# Fitting a nanobody to a MarR family regulator

The target is a putative MarR family transcriptional regulator from Mycobacteriales: MSEWLDERSMQAWLAYVQMRMKVEGEIAFGLERDGLSGADYEVLASLSAQSDGSMRAKDLARAMNWHKARLSRQLARMDKRGLLTRAQAPDDARGIVVTLSTRGRSTLDGAAPKHAALIRRIFAEQLTEPEAAALISLSAKVIAAVDNEHQID

The starting binder is a nanobody: QVQLQESGGGLVQPGGSLRLSCAASGLIFQLYTVSWYRQAPGKERELVATTSSISGSTQYADSVKGRFTISRDNAKNTVSLQMNSLKPEDTAVYYCNLKQLGPFGKLNYWGQGTQVTVSS

Predicted complex (target, then binder):
């Protein structure tokens, strides 16, 4: 007996993958007009969500589910473009605090309304109430299963 | 439909313990920063403890450090506040709060509160 996914599970997996790729591509295309990559936007948005516009680099890597080296390169590029600054943490000589700059906030503020409008059109307006509830429930279960894989040994 | 339900409040003697619980439904719980706030009569609502969705870190008001512990159970969609060595000044209504902030706006949910009374 085969241990492959059954037909329904395979169709659902393919739908998830294709939807993710299409949505991410459309977001990247939209953000290009504001001089931002998707990764740029997520870093800026994460920092903006903090009351002081600042976040430890390790926490930002965790939030984005990135390896530290990848985030370090991303932050270096954004620092050179004046979108953020990096400084040594006050309570940890080896820690880095990332802070949203004035230019970074201005760039985000210019992009965010258009980005939100896009998400509304391609995602939010496509949902029925039952579909939204199902997606929330499904997402919670899958995220929990992923977290559990890290605890099973 | 988002719902938050606190429980575990009550009357306790000074030095006693209580465990508050907040059960959440209708959301992806692990994505929210969860906080406990309290409000004593005639005072403003104050932050007691928080656990960040992003960092996983916890923070406590100075007045409760070492006595209170916030913990979350994402599998059960619950957050708890273990309150030890309770003092009369801990008497208040305690509120569960779930927040997610971002450039799209914010999602911010409050429970109805549970009374904690510390008295002889």
């Amino acid at each position: 007996m085969s241990e492959w996914l059954d037909e329904r599970s395979m169709q659902a997996w393919l739908a998830y993958v294709q939807m993710r790729m299409k949505v991410e591509g459309e977001i990247a295309f939209g953000l290009e007009r504001d001089g931002l990559s998707g990764a740029d936007y997520e870093v800026l948005a994460s920092l903006s969500a903090q009351s002081d516009g600042s976040m430890r680099a390790k926490d930002l890597a965790r939030a984005m589910n990135w390896h530290k080296a990848r985030l370090s390169r991303q932050l270096a590029r954004m620092d050179k473009r004046g979108l953020l600054t990096r400084a040594q943490a006050p309570d940890d000589a080896r820690g880095i605090v990332v802070t949203l700059s004035t230019r970074g906030r201005s760039t985000l503020d210019g992009a965010a309304p258009k980005h939100a409008a896009l998400i509304r059109r391609i995602f939010a307006e496509q949902l029925t109430e039952p579909e939204a509830a199902a997606l929330i429930s499904l997402s919670a279960k899958v995220i929990a299963a992923v977290d559990n894989e890290h605890q099973i040994d | 439909q988002v719902q938050l339900q606190e429980s575990g409040g009550g009357l306790v003697q000074p030095g006693g313990s209580l465990r508050l619980s907040c059960a959440a439904s209708g959301l992806i719980f692990q994505l929210y920063t969860v906080s406990w706030y309290r409000q004593a009569p005639g005072k403003e609502r104050e932050l007691v403890a928080t656990t960040s969705s992003i960092s996983g870190s916890t923070q406590y008001a100075d007045s409760v450090k070492g006595r209170f512990t916030i913990s979350r159970d994402n599998a059960k969609n619950t957050v708890s506040l273990q309150m030890n060595s309770l003092k009369p000044e801990d008497t208040a209504v305690y509120y569960c709060n779930l927040k997610q902030l971002g450039p799209f706006g914010k999602l911010n949910y409050w429970g109805q509160g549970t009374q904690v009374t510390v008295s002889s």

The site is largely helical and nonpolar. In the binder's CDR1 loop, Ile28 and Gln30 meet target Ile136, Ala140 and Ile143. In CDR2, Ile54 and Ser55 face target Met55, Asp59, Arg62 and Ala63. In CDR3, Leu101 and Pro103 cover target Tyr41, Ala45 and Ala49, while Phe104 rests on target His115, Ala116 and Ile119. Numbering is sequential along each chain, not by an antibody scheme.

All structures and binding outcomes here are computed, not measured. Each variant is made from the best design so far, called the reference, and compared with it.

## 1. Gly102Tyr

Gly102Tyr is predicted to make little difference to binding. Glycine only grazes target Ala49, and the much larger tyrosine finds no lasting partner. The starting design remains the reference.

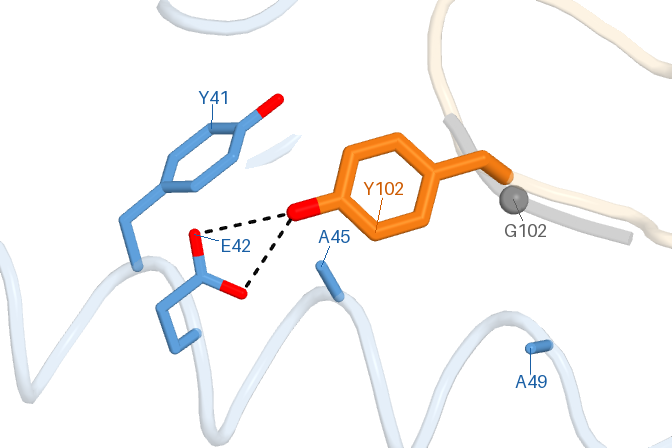
Gly102Tyr, with the old residue gray, the new one orange, and target Tyr41, Glu42, Ala45 and Ala49 blue. The close-ups each come from a single predicted structure, whose polar contacts are dashed; the text follows the consensus of the predictions, so the two can differ.

## 2. Ser55Asn

Ser55Asn yields a binder expected to grip the target more firmly. Serine's backbone hydrogen bond with target Arg62 gives way to a hydrogen bond and packing with target Asp59, whose carboxylate probably suits the longer amide side chain. Binder Ile28 also gains contact with target Ser139. The edit is kept.

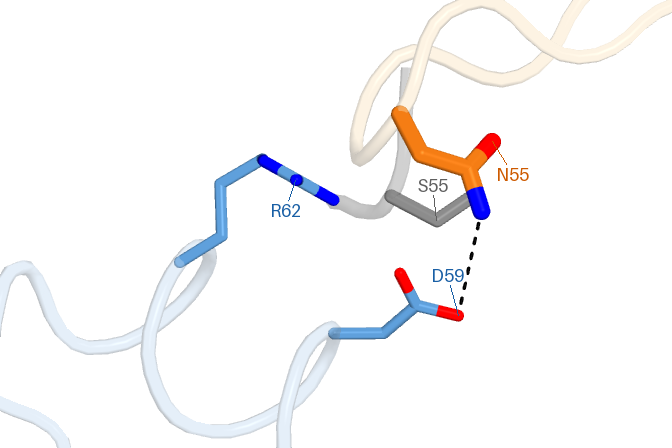
Ser55Asn beside target Asp59 and Arg62.

## 3. Asn55Phe

The Asn55Phe variant is predicted to show far weaker binding than the reference. The ring lies against target Met55, Asp59 and Ala63 but cannot supply asparagine's hydrogen bond, and binder Ile54 loses touch with Asp59. Nonpolar packing appears a poor substitute beside a carboxylate. Asn55 stays.

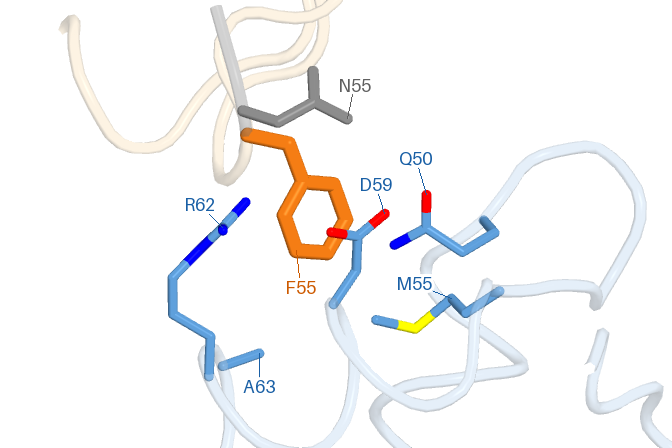
Asn55Phe among target Met55, Asp59, Arg62 and Ala63.

## 4. Ile28Leu, Ile54Met, Asn55His, Leu101Phe

Together these edits make modelled binding far worse. Leu28 and Phe101 keep their predecessors' partners. Met54, however, loses target Asp59 and Ala63, and His55 trades the Asp59 hydrogen bond for contact with target Arg62. This points to CDR2, although no edit is isolated. None is kept.

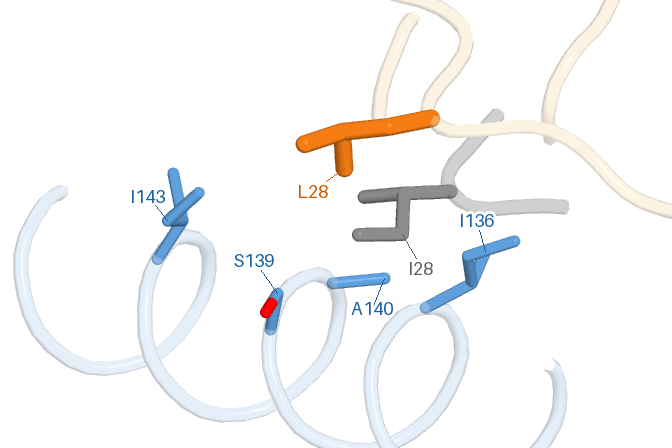
Ile28Leu with target Ile136, Ser139, Ala140 and Ile143.

## 5. Ile28His

Ile28His yields a binder predicted to hold the target far less firmly. Isoleucine sits on target Ser139, Ala140 and Ile143, a mostly nonpolar helix face that may suit a polar ring poorly. The variant cannot be placed reliably, so its contacts are unknown. Ile28 stays.

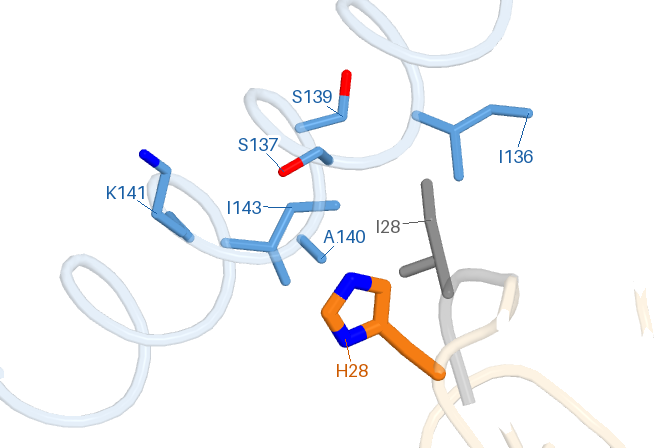
Ile28His laid onto the reference pose, near target Ile136, Ser139, Ala140 and Ile143.

## 6. Phe104Ile

The Phe104Ile variant is expected to show stronger binding. Isoleucine keeps target His115 and Ala116 but gives up Ile119. Meanwhile binder Pro103 gains target Leu108, and binder Gln30 loosens from target Ile143. The smaller side chain may let CDR3 settle more closely. This variant becomes the reference.

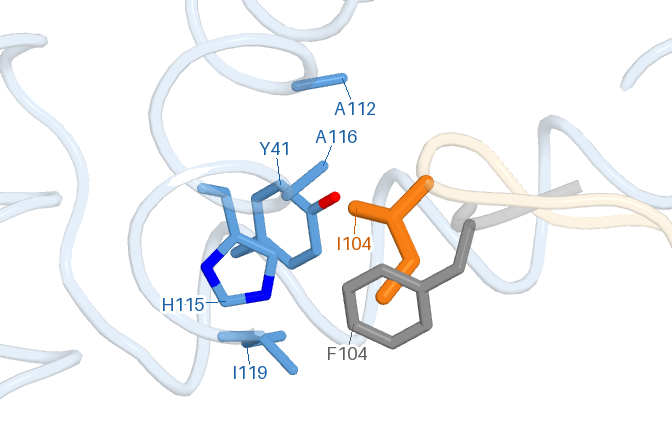
Phe104Ile with target Ala112, His115, Ala116 and Ile119.

## 7. Gln30Lys, Gln100Lys, Leu101Asn, Gly105Phe

These edits are predicted to make the nanobody bind better. Where glutamine only brushes target Ile143 and Asp147, Lys30 lies along the former and forms a salt bridge with the latter. Binder positions 100 and 105 still have no stable contact, 101 still skims target Ala49, and binder Ile54 loses target Met55. The charge pair is the likeliest benefit, but it is not tested alone. All four edits are carried forward.

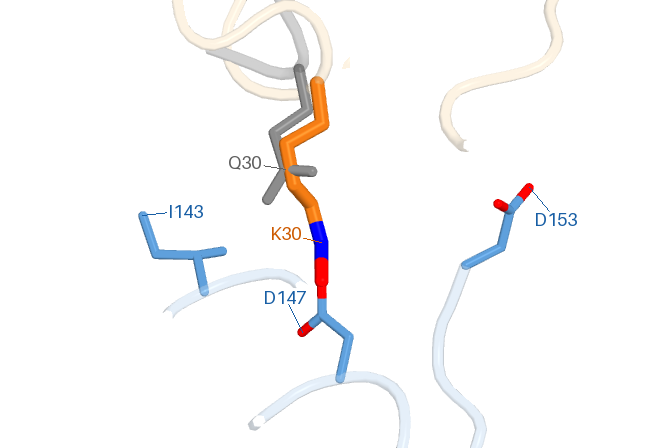
Gln30Lys with target Ile143, Asp147 and Asp153.

## 8. Lys30Arg, Asn55Ser, Asn101Leu, Ile104Tyr

This combination yields a weaker predicted grip. Arg30 preserves the salt bridge and Leu101 stays peripheral, but Ser55 lacks the hydrogen bond to target Asp59. Ile104 rests on target Ala112 and Ala116 in the current reference, whereas tyrosine meets Pro113 instead. Either loss could matter, and the reference stands.

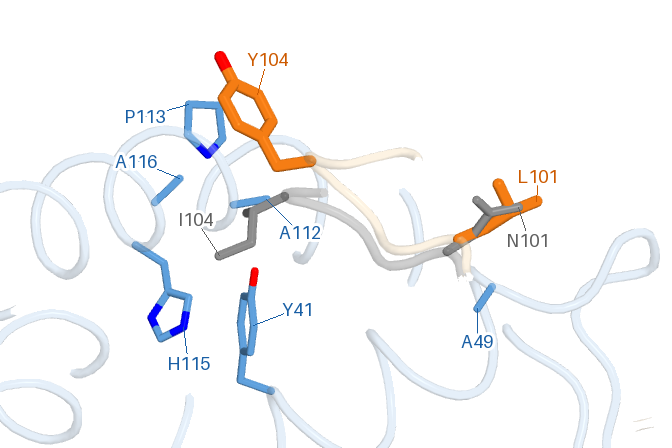
Ile104Tyr and Asn101Leu with target Ala49, Ala112, Pro113 and Ala116.

## 9. Leu27Asp

The Leu27Asp variant is expected to bind far more weakly. Both residues only graze target Ile136, and binder Ile54 loses target Ala63 elsewhere. These contacts hardly explain so large a fall; the new charge may be unwelcome near a nonpolar surface, or may disturb CDR1. Leu27 stays.

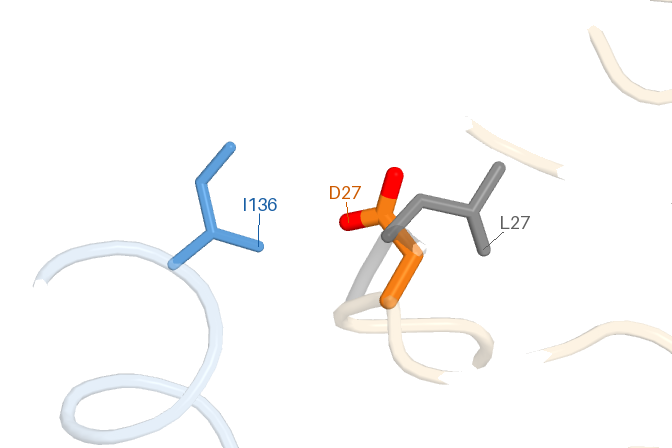
Leu27Asp beside target Ile136.

## 10. Gly26Thr, Ile54Leu, Pro103Arg, Ile104Arg

These edits make computed binding far worse. No trustworthy pose emerges. In the reference, Pro103 covers target Tyr41, Ala45 and Leu108, and Ile104 covers two target alanines. Long, charged arginines plausibly fit these surfaces badly, though the other edits may contribute. All are discarded.

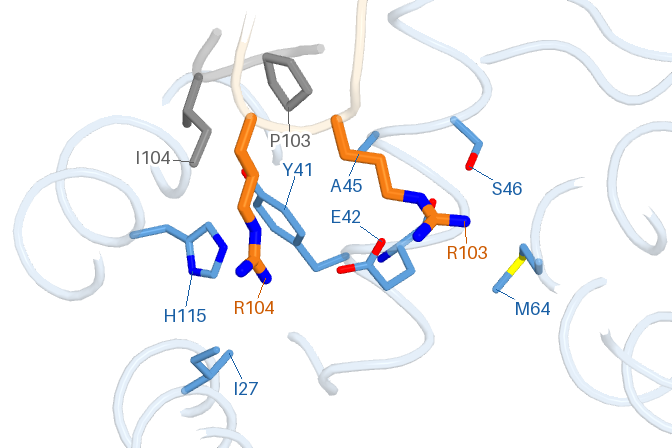
Pro103Arg and Ile104Arg laid onto the reference pose, near target Tyr41, Glu42, Ala45 and His115.

## 11. Asn101Glu

Asn101Glu yields a binder predicted to grip about as firmly as the reference. Either side chain makes only glancing contact with target Ala49, so the added charge probably remains in solvent. Asn101 is retained.

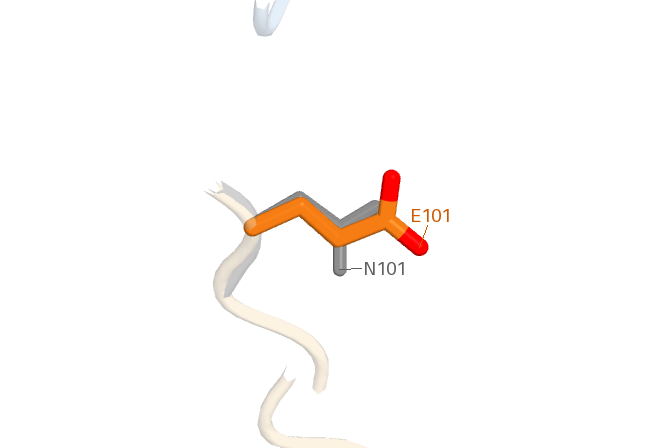
Asn101Glu, with no target residue close enough to be drawn.

## 12. Thr33Asp, Lys99Arg, Ile104Phe, Asn108Asp

This variant is expected to show weaker binding. Binder positions 33, 99 and 108 have no persistent target contact before or after. Phe104 keeps target Ala112 but loses Ala116, a plausible cause, although indirect effects of the other edits remain possible. The reference is unchanged.

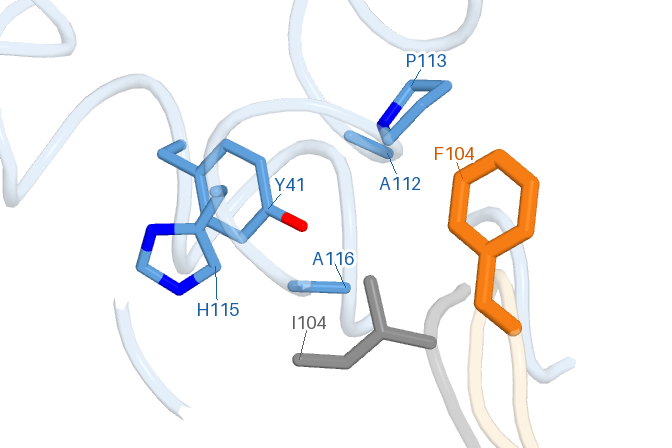
Ile104Phe with target Ala112, Pro113, His115 and Ala116.

## 13. Leu27Tyr, Ile54Val, Asn101Ser, Pro103Ala

These edits are predicted to make the nanobody bind far worse. Tyr27 and Ser101 remain marginal. Val54 exchanges target Ala63 for Met55 and a backbone hydrogen bond with Arg62, and binder Ile104 gains target His115. Ala103 loses target Tyr41 along with proline's constraint on the loop, which may outweigh those gains, though the edits cannot be separated. None is kept.

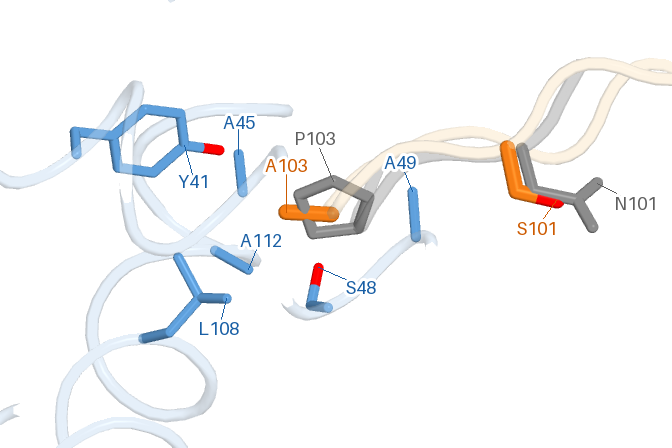
Pro103Ala and Asn101Ser with target Tyr41, Ala45, Ala49 and Leu108.

## 14. Gly26Ser, Ile28Leu, Asn55Ser, Ile104Val

This set yields a much looser modelled grip. Ser26 loses a faint contact with target Ile136, while Leu28 shifts toward it, leaving Ser139 and Ile143. Binder Lys30 also loses target Ile143. Ser55 forfeits the hydrogen bond to target Asp59, and Val104 swaps target Ala112 for His115 and Ile119. New contacts from binder Leu27 to target Ser137 and binder Ile54 to target Met55 apparently do not compensate. The reference stands.

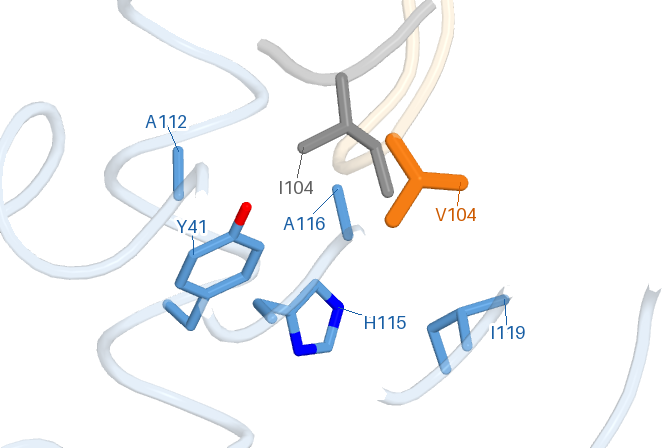
Ile104Val with target Ala112, His115, Ala116 and Ile119.

## 15. Ile104Phe

The Ile104Phe variant is predicted to bind more weakly. The ring keeps target Ala112 and Ala116 and adds Pro113. Binder Asn101 settles onto target Ala49, but binder Ile28 loses target Ser139. As in variant 6, isoleucine is preferred, perhaps because a bulky ring alters how the whole binder sits. Ile104 stays.

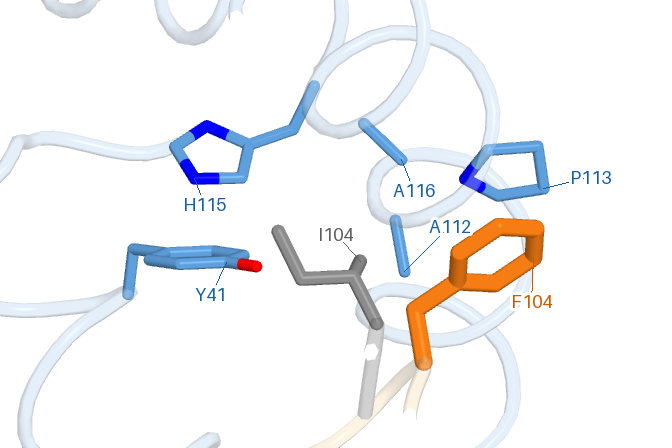
Ile104Phe near target Tyr41, Ala112, Pro113 and Ala116.

## 16. Lys100Arg, Asn101Leu, Pro103Leu, Ile104Phe

These edits make predicted binding worse. Arg100 and Leu101 gain no contacts. Leu103 keeps target Leu108 but leaves Tyr41 and Ala45 for Ala112. Phe104 retains isoleucine's partners, while binder Ile28 again loses target Ser139. Since Ile104Phe is unfavorable alone, the cost of replacing proline is uncertain. None of the edits is kept.

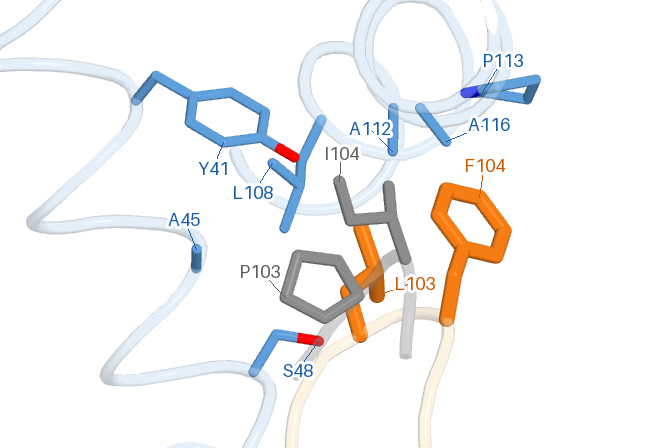
Pro103Leu and Ile104Phe with target Tyr41, Ala45, Leu108, Ala112 and Ala116.

## What the target asks of a binder

The best design is variant 7: QVQLQESGGGLVQPGGSLRLSCAASGLIFKLYTVSWYRQAPGKERELVATTSSINGSTQYADSVKGRFTISRDNAKNTVSLQMNSLKPEDTAVYYCNLKKNGPIFKLNYWGQGTQVTVSS

It carries Gln30Lys, Ser55Asn, Gln100Lys, Leu101Asn, Phe104Ile and Gly105Phe. It is predicted to bind far better than the starting design, with moderate confidence in the modelled interface.

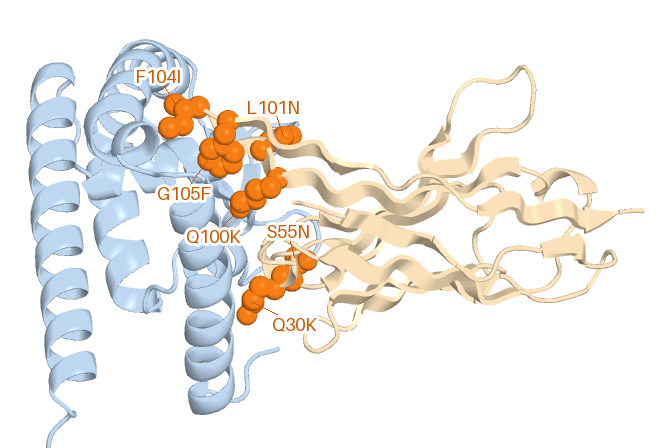
The final complex, with the target pale blue, the binder pale orange and side chains that differ from the start as orange spheres.

The predictions favor compact nonpolar side chains against the target's helices: Ile28 on Ser139, Ala140 and Ile143; Ile54 on Asp59 and Ala63; Pro103 on Tyr41, Ala45 and Leu108; and Ile104 on Ala112 and Ala116. They also favor partners for two target carboxylates, a hydrogen-bonding Asn55 for Asp59 and a positive Lys30 for Asp147. Single edits support the choices at binder positions 28, 55 and 104, whereas those at 30, 54 and 103 rest on combined edits.

Binder positions 101 and 102 tolerate the single edits tried, without benefit. The predictions disfavor aspartate at 27, histidine at 28, and phenylalanine at 55 or 104, even where its ring touches more of the target.